# Nanobody substitutions against a Bifidobacterium leucine rich repeat variant

Target, a leucine rich repeat variant from Bifidobacterium (possibly a single domain): MAEGRAPPPEPPLVPTALMATDPETDPSILWTIAREEPRLRRWLVANPAASPALLETVSQLGGPGVRRALEVLLDEGDGNQSSLSSSTAKA

Starting nanobody binder, numbered sequentially along the chain: QVQLVESGGGLVQAGGSLRLSCTASGRTIDTFIMAWFRQAPGKERDRVSAINWSGIVTWYHDSVKGRFTISRDNAKNTVYLQMNSLKPEDTAVYYCAASEGIGVRYEEDYDYWGQGTQVTVSS

Predicted starting complex, target first:
């Protein structure tokens, strides 16, 4: 079925939550997600490689679930898990 | 590189209010998560409140929820702590702190600290 694989989506790369959370995702893709994908912004908060600048932008732009994800970050930055794994490496 | 200066502390009777200010110089605070800590005599320094870069997301220790409000004005390079319904147990030195990172619960997570301002709440 030839057109069943209408291969040319003109739109750019279709980001996913997996890409948003993957520490190896190219930073340019993370920034595209932040600017263009409100539904995925909350997942950037979970990305271990997300820079403070990226998360600042996510916070300013908002989106579904972003406030809750950032609240966990501020509270959970107690880091039972991140404190245990990074108790000496916050600097 | 970044200096934080607190002001607004003082003596107030229980039930009263104070507003602390923390003004930064050297760099703008818009890239920092900001927090207030306090340390009472003989106690560890504890985080009282924190606020994210835009001011939209905040955190409060349970002992101050409903009474204290943190806010920031990035244009004035200043963070505030409005303290209402003060109790004698709020007596402490209050410190403003700034973090360049995203782990922000503990003292070691903060890169810059103010000198502290004394708040004394008389019964």
């Amino acid at each position: 079925m030839a057109e069943g694989r209408a291969p040319p989506p003109e739109p750019p790369l279709v980001p996913t939550a997996l890409m948003a959370t993957d520490p190896e995702t190219d930073p340019s893709i993370l920034w595209t997600i932040a600017r263009e994908e409100p539904r995925l912004r909350r997942w950037l908060v979970a990305n271990p490689a997300a820079s403070p600048a990226l998360l600042e932008t996510v916070s300013q732009l908002g989106g579904p679930g972003v406030r809750r994800a950032l609240e966990v970050l501020l509270d959970e930055g107690d880091g039972n898990q991140s404190s245990l794994s990074s108790s000496t490496a916050k600097a | 590189q970044v200096q934080l200066v607190e002001s607004g502390g003082g003596l107030v009777q229980a039930g009263g209010s104070l507003r602390l200010s923390c003004t930064a110089s050297g760099r703008t605070i818009d890239t920092f998560i900001m927090a207030w800590f306090r340390q009472a005599p003989g106690k560890e320094r504890d985080r009282v409140s924190a606020i994210n870069w835009s001011g939209i997301v905040t955190w409060y220790h349970d002992s101050v929820k409903g009474r204290f409000t943190i806010s920031r004005d990035n244009a004035k390079n200043t963070v505030y702590l409005q303290m209402n319904s003060l109790k004698p147990e709020d007596t402490a030195v209050y410190y403003c702190a700034a973090s360049e990172g995203i782990g922000v619960r503990y003292e070691e997570d903060y890169d810059y600290w103010g000198q502290g301002t004394q708040v004394t709440v008389s019964s």

Every structure and outcome here is a computer prediction, not a laboratory measurement.

## Mutant 1

What is the predicted net effect on binding of changing the starting binder, the first parent, from T to V at position 31 and R to H at position 105?

Result: A net loss. CDR1 gives up a hydroxyl and CDR3 a long cationic side chain. Neither design docks reliably, so contacts cannot explain the loss.

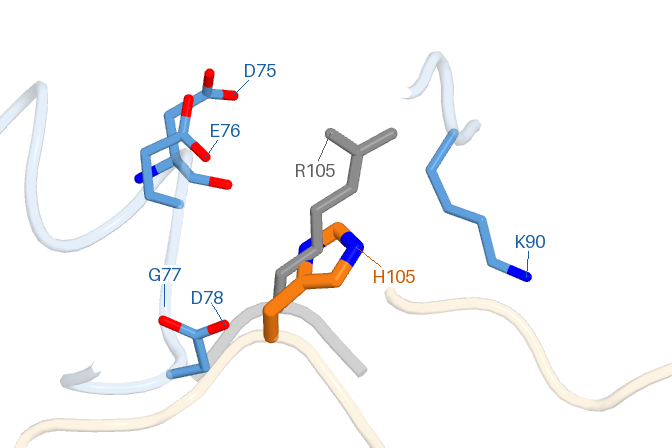
R to H at binder position 105, with the old side chain gray, the new one orange, and target D75, E76, G77 and D78 blue. Each close-up shows one of several predicted models, with close polar atoms joined by dashes; the text follows the consensus of the predictions, so the two can differ.

## Mutant 2

In which direction, if any, is binding predicted to move with W to Y at position 59 and R to N at position 105?

Result: Downward. CDR2 gets a smaller ring and CDR3 loses a positive charge. The binding position remains uncertain, as does the cause.

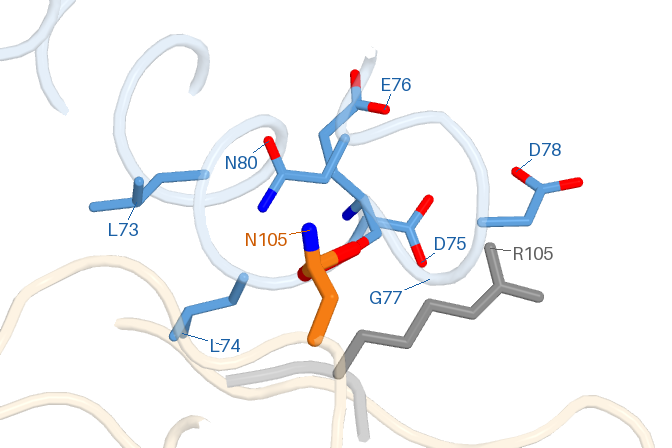
R to N at binder position 105, with target residues L73 through D78.

## Mutant 3

Is a mutant with N to K at position 52 and I to V at position 102 worth synthesizing for tighter binding?

Result: No, it is predicted to bind worse. It adds a charge to CDR2 and shortens a CDR3 hydrophobe, but offers no dependable interface to interpret.

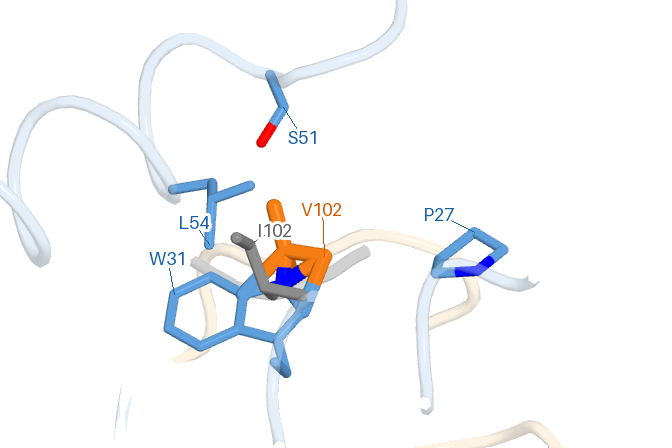
I to V at binder position 102, with the parent overlaid on the mutant's pose and target P27, W31, S51 and L54.

## Mutant 4

Can G to Y at position 103 and Y to S at position 106 be expected to benefit engagement of the target?

Result: No, the pair is predicted to be detrimental. An aromatic ring effectively moves along CDR3, and docking stays unresolved. The starting binder remains the parent.

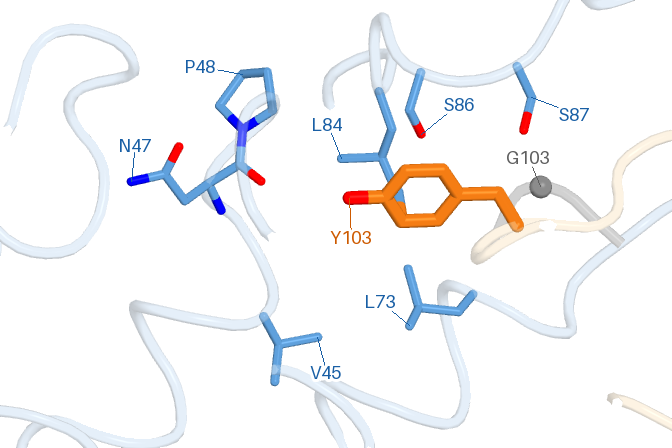
G to Y at binder position 103, with target V45, N47, P48 and L73.

## Mutant 5

What net effect on binding is computed for N to V at position 52 and I to G at position 56?

Result: A net gain in predicted binding, and this mutant becomes the parent. CDR2 now takes a defined position, with binder V52 against target L74 and the backbone of binder G56 hydrogen-bonded to target R67. Valine plausibly suits a leucine neighbor better than polar asparagine does, while glycine may let the backbone approach. Their separate contributions are unknown.

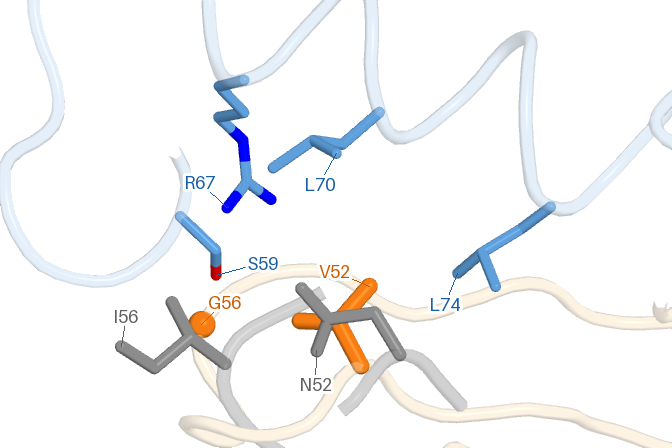
N to V at binder position 52 and I to G at position 56, with target S59, R67, L70 and L74.

## Mutant 6

Which way, if at all, does modelled binding shift with T to E at position 31 and S to A at position 54?

Result: No clear shift, so the parent stays. Binder T31 only grazes target E56, and E31 has no consistent partner. Binder position 54 trades a hydrogen bond to target S59 for packing on Q60. Binder W53 exchanges target S59 for L73, and binder G56 loses its bond to target R67. These changes may roughly cancel.

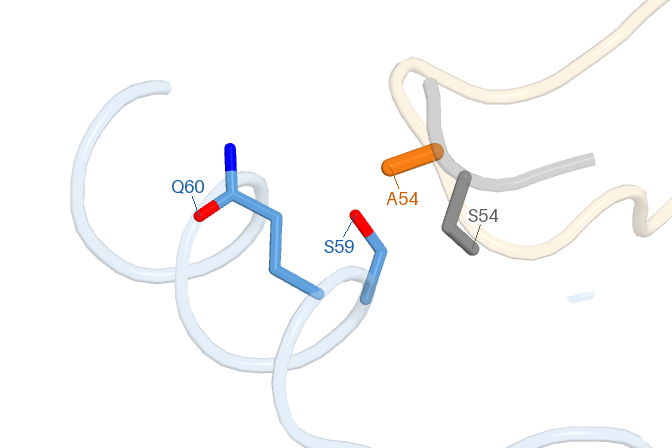
S to A at binder position 54, with target S59 and Q60.

## Mutant 7

If tighter binding is the goal, is S to H at position 54 with V to A at position 57 worth making?

Result: Yes, likely worth it: predicted binding improves greatly, and this mutant becomes the parent. Binder S54 offered a hydrogen bond to target S59. H54 hydrogen-bonds to target E56, packs against E56, S59 and Q60, and has a backbone hydrogen bond with S59. A ring that both packs and donates a hydrogen bond seems well suited to this polar patch.

Binder A57 keeps the valine's contacts with target R67 and L70 but drops E71. Binder V52 also reaches target L70, while binder W53 leaves target S59. The smaller alanine may let the loop settle closer, though neither substitution is tested alone.

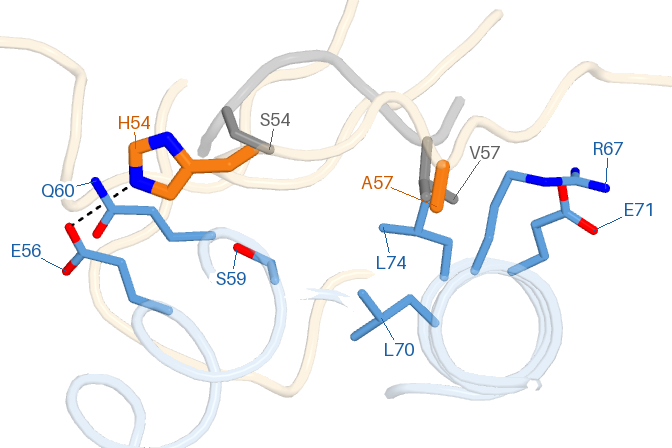
S to H at binder position 54 and V to A at position 57, with target E56, S59, Q60, R67, L70 and E71.

## Mutant 8

Are I to L at position 102 and G to L at position 103 predicted to help engage the target?

Result: No, they are predicted to be detrimental. Binder I102 rests against target S51, P52, L55 and L73, whereas L102 keeps only P52 and L55, suggesting that shape matters as well as hydrophobicity. Binder L103 presses on target D78, which glycine only brushed. Binder W53 regains target S59, but binder H54 stops packing there, and the backbone hydrogen bond between binder R105 and target G77 disappears.

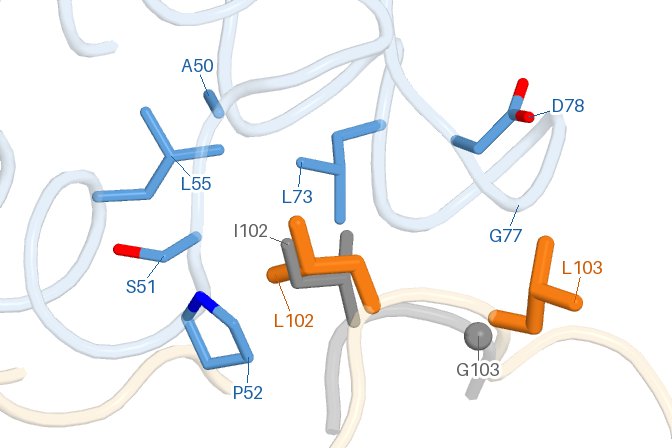
I to L at binder position 102 and G to L at position 103, with target S51, P52, L55, L73, G77 and D78.

## Mutant 9

What is the expected net effect on binding of D to G at position 30 and A to M at position 57?

Result: A large predicted loss, with no reliable docking left. Binder D30 only skims target E56, while binder A57 sits against target R67 and L70. Methionine may be too long for that spot, although glycine could also loosen CDR1.

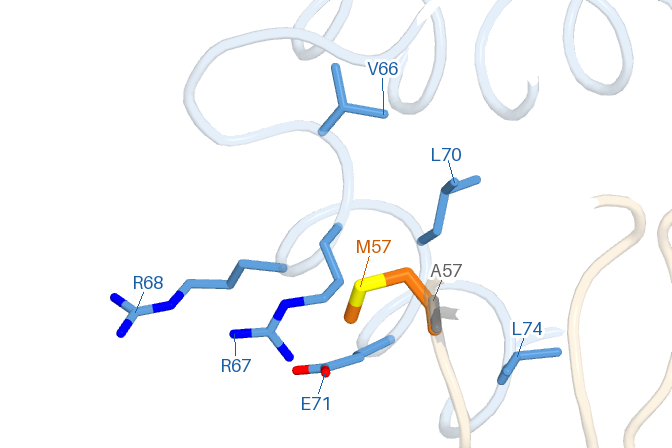
A to M at binder position 57, overlaid on the parent's pose, with target R67, L70, E71 and L74.

## Mutant 10

For D to R at position 30 and I to F at position 102, what is the direction of any predicted change in binding?

Result: Steeply downward. Arginine might seem a good partner for target E56, which binder D30 grazes, but the mutant has no trustworthy pose. A rigid phenyl ring may not fit where binder I102 meets target P52, L55 and L73. Either substitution could be responsible.

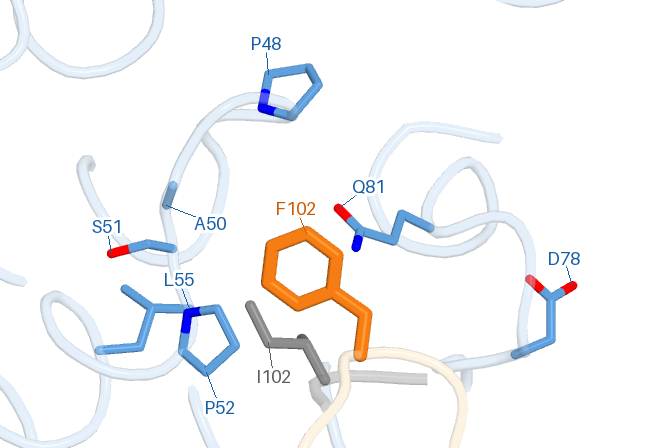
I to F at binder position 102, overlaid on the parent's pose, with target A50, S51, P52 and L55.

## Mutant 11

Does A to W at position 50 with H to Q at position 54 merit synthesis as a tighter binder?

Result: No, it is predicted to bind far worse, and its placement becomes uncertain. Binder A50 lies at the edge of target L74, where tryptophan may lack room. Glutamine can hydrogen-bond, but may not reproduce the fit of binder H54 against target E56, S59 and Q60.

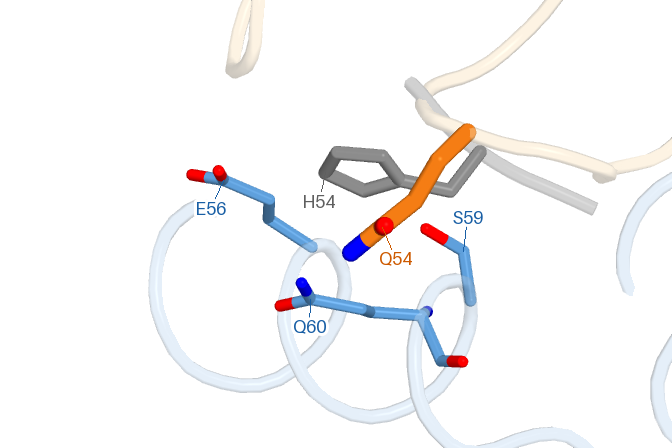
H to Q at binder position 54, overlaid on the parent's pose, with target E56, S59 and Q60.

## Mutant 12

Can G to E at position 55 and D to E at position 109 be regarded as beneficial in the model?

Result: No, they are predicted to be highly detrimental, leaving no dependable pose. Binder G55 lightly touches target S59 and R67, and its turn may need glycine's flexibility. Binder D109 packs on target D78 and hydrogen-bonds to the G79 backbone, a geometry that longer glutamate could upset.

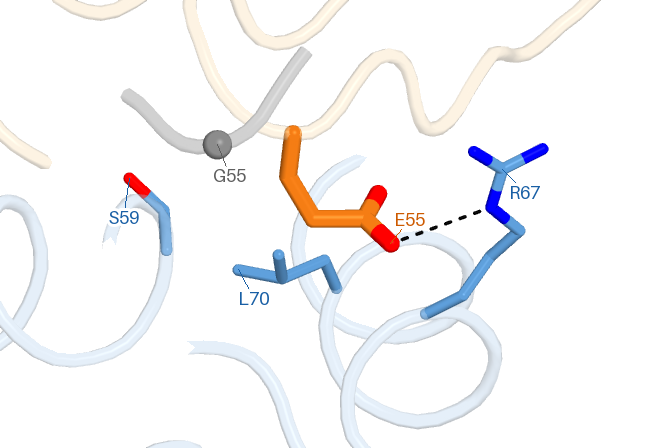
G to E at binder position 55, with target S59, R67 and L70.

## Mutant 13

What net change in binding is predicted for A to E at position 57 and T to Y at position 58?

Result: A large net loss, although the binder still docks. Binder E57 keeps alanine's contacts with target R67 and L70 and adds E71, placing acid beside acid. Binder Y58, like threonine, only brushes target E71 and L74, and now R67 too. Binder D30 comes close to the like-charged target E56, and binder R105 packs on target E76 but loses its backbone bond to G77. Repulsion and a displaced CDR3 may outweigh the added packing.

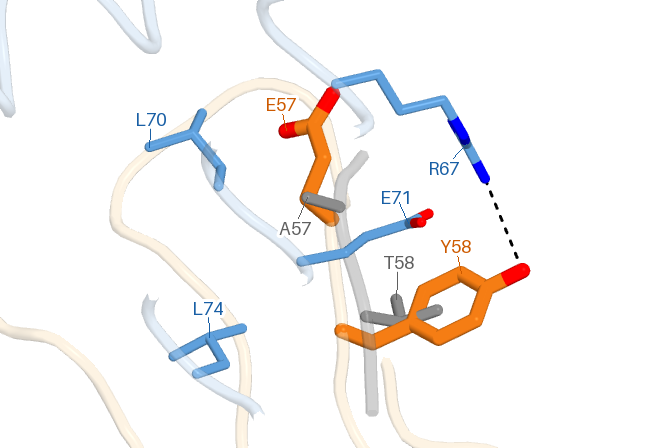
A to E at binder position 57 and T to Y at position 58, with target R67, L70, E71 and L74.

## Mutant 14

In which direction, if any, does computed binding go with G to L at position 55 and G to D at position 103?

Result: Sharply downward, with docking unresolved. Binder G55 skirts target S59 and R67, and both its replacements accompany large losses, which suggests little room for a side chain. Binder G103 skirts target G77, D78 and G79, so aspartate there could also be repelled by D78.

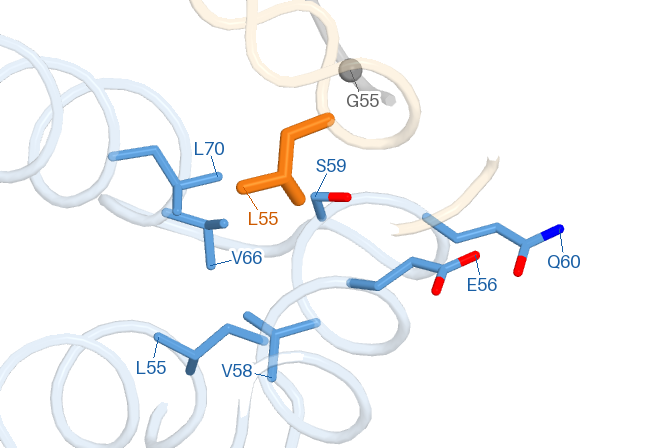
G to L at binder position 55, overlaid on the parent's pose, with target L55, E56, S59 and L70.

## Mutant 15

Is A to R at position 50 with G to D at position 101 worth synthesizing to tighten binding?

Result: No, binding is predicted to be much weaker, and no credible pose remains. Binder A50 and G101 make glancing contact with target L74 and P52, respectively. Larger, charged groups beside these nonpolar residues may crowd the interface or be costly to bury.

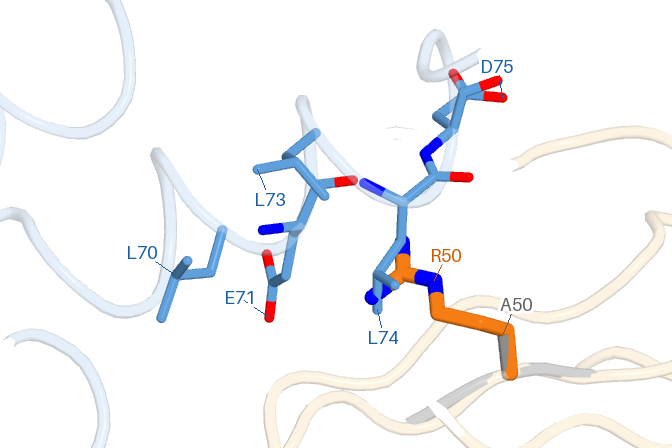
A to R at binder position 50, overlaid on the parent's pose, with target L70, E71, L73, L74 and D75.

## Mutant 16

Are I to V at position 33 and Y to A at position 106 expected to benefit target engagement?

Result: No, they are predicted to be detrimental. Binder I33 packs against target L74, which V33 scarcely reaches. Binder Y106 leans on target D78, whereas A106 has no lasting contact. Binder H54 also loses its hydrogen bond to target E56, and binder I102 leaves target L73. Trimming these side chains apparently loosens the wider interface.

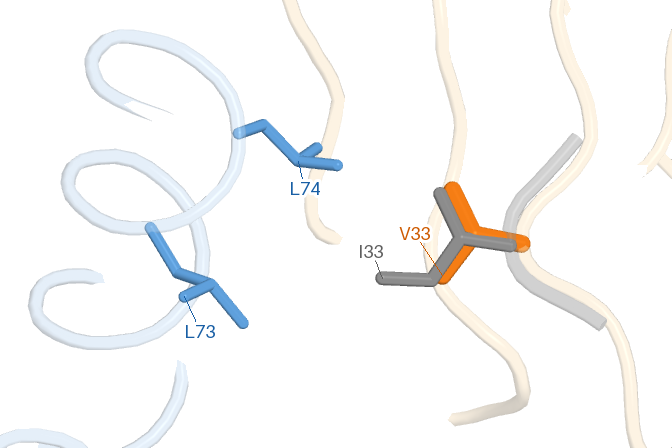
I to V at binder position 33, with target L73 and L74.

## What the predictions favor

The best design is mutant 7, predicted to bind far better than the start through a confidently modelled interface. It carries N to V at position 52, S to H at position 54, I to G at position 56 and V to A at position 57.

Final sequence: QVQLVESGGGLVQAGGSLRLSCTASGRTIDTFIMAWFRQAPGKERDRVSAIVWHGGATWYHDSVKGRFTISRDNAKNTVYLQMNSLKPEDTAVYYCAASEGIGVRYEEDYDYWGQGTQVTVSS

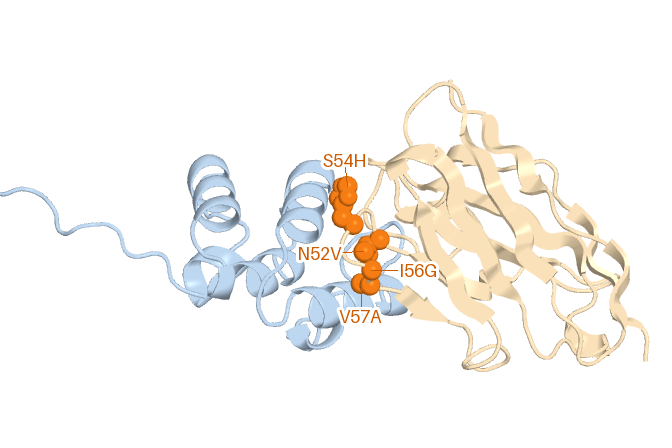
The final complex, with the target pale blue, the binder pale orange and side chains differing from the start as orange spheres.

The predictions favor hydrophobic side chains around the target's helical leucines. Binder I33, V52, W59 and V104 gather on target L74, binder V52 and a small A57 cover target L70, and branched binder I102 fits target P52, L55 and L73. Binder W53 lies across target L55 and E56.

Around this core, they favor well-placed hydrogen bonds: binder H54 with target E56 and S59, binder W59 with target D75, and framework R47 with the backbone of target L74. Along the target's loop, the backbones of binder V104 and R105 pair with G77, binder Y106 and D109 pack on D78, and binder D109 bonds to the G79 backbone.

Because substitutions come in pairs, the cautions are inferences. The predictions favor keeping binder positions 50, 55, 56, 57, 101 and 103 small. They argue against adding acids near target E71 or D78, trimming binder I33 and Y106, or replacing binder H54, I102 and D109, even with similar residues.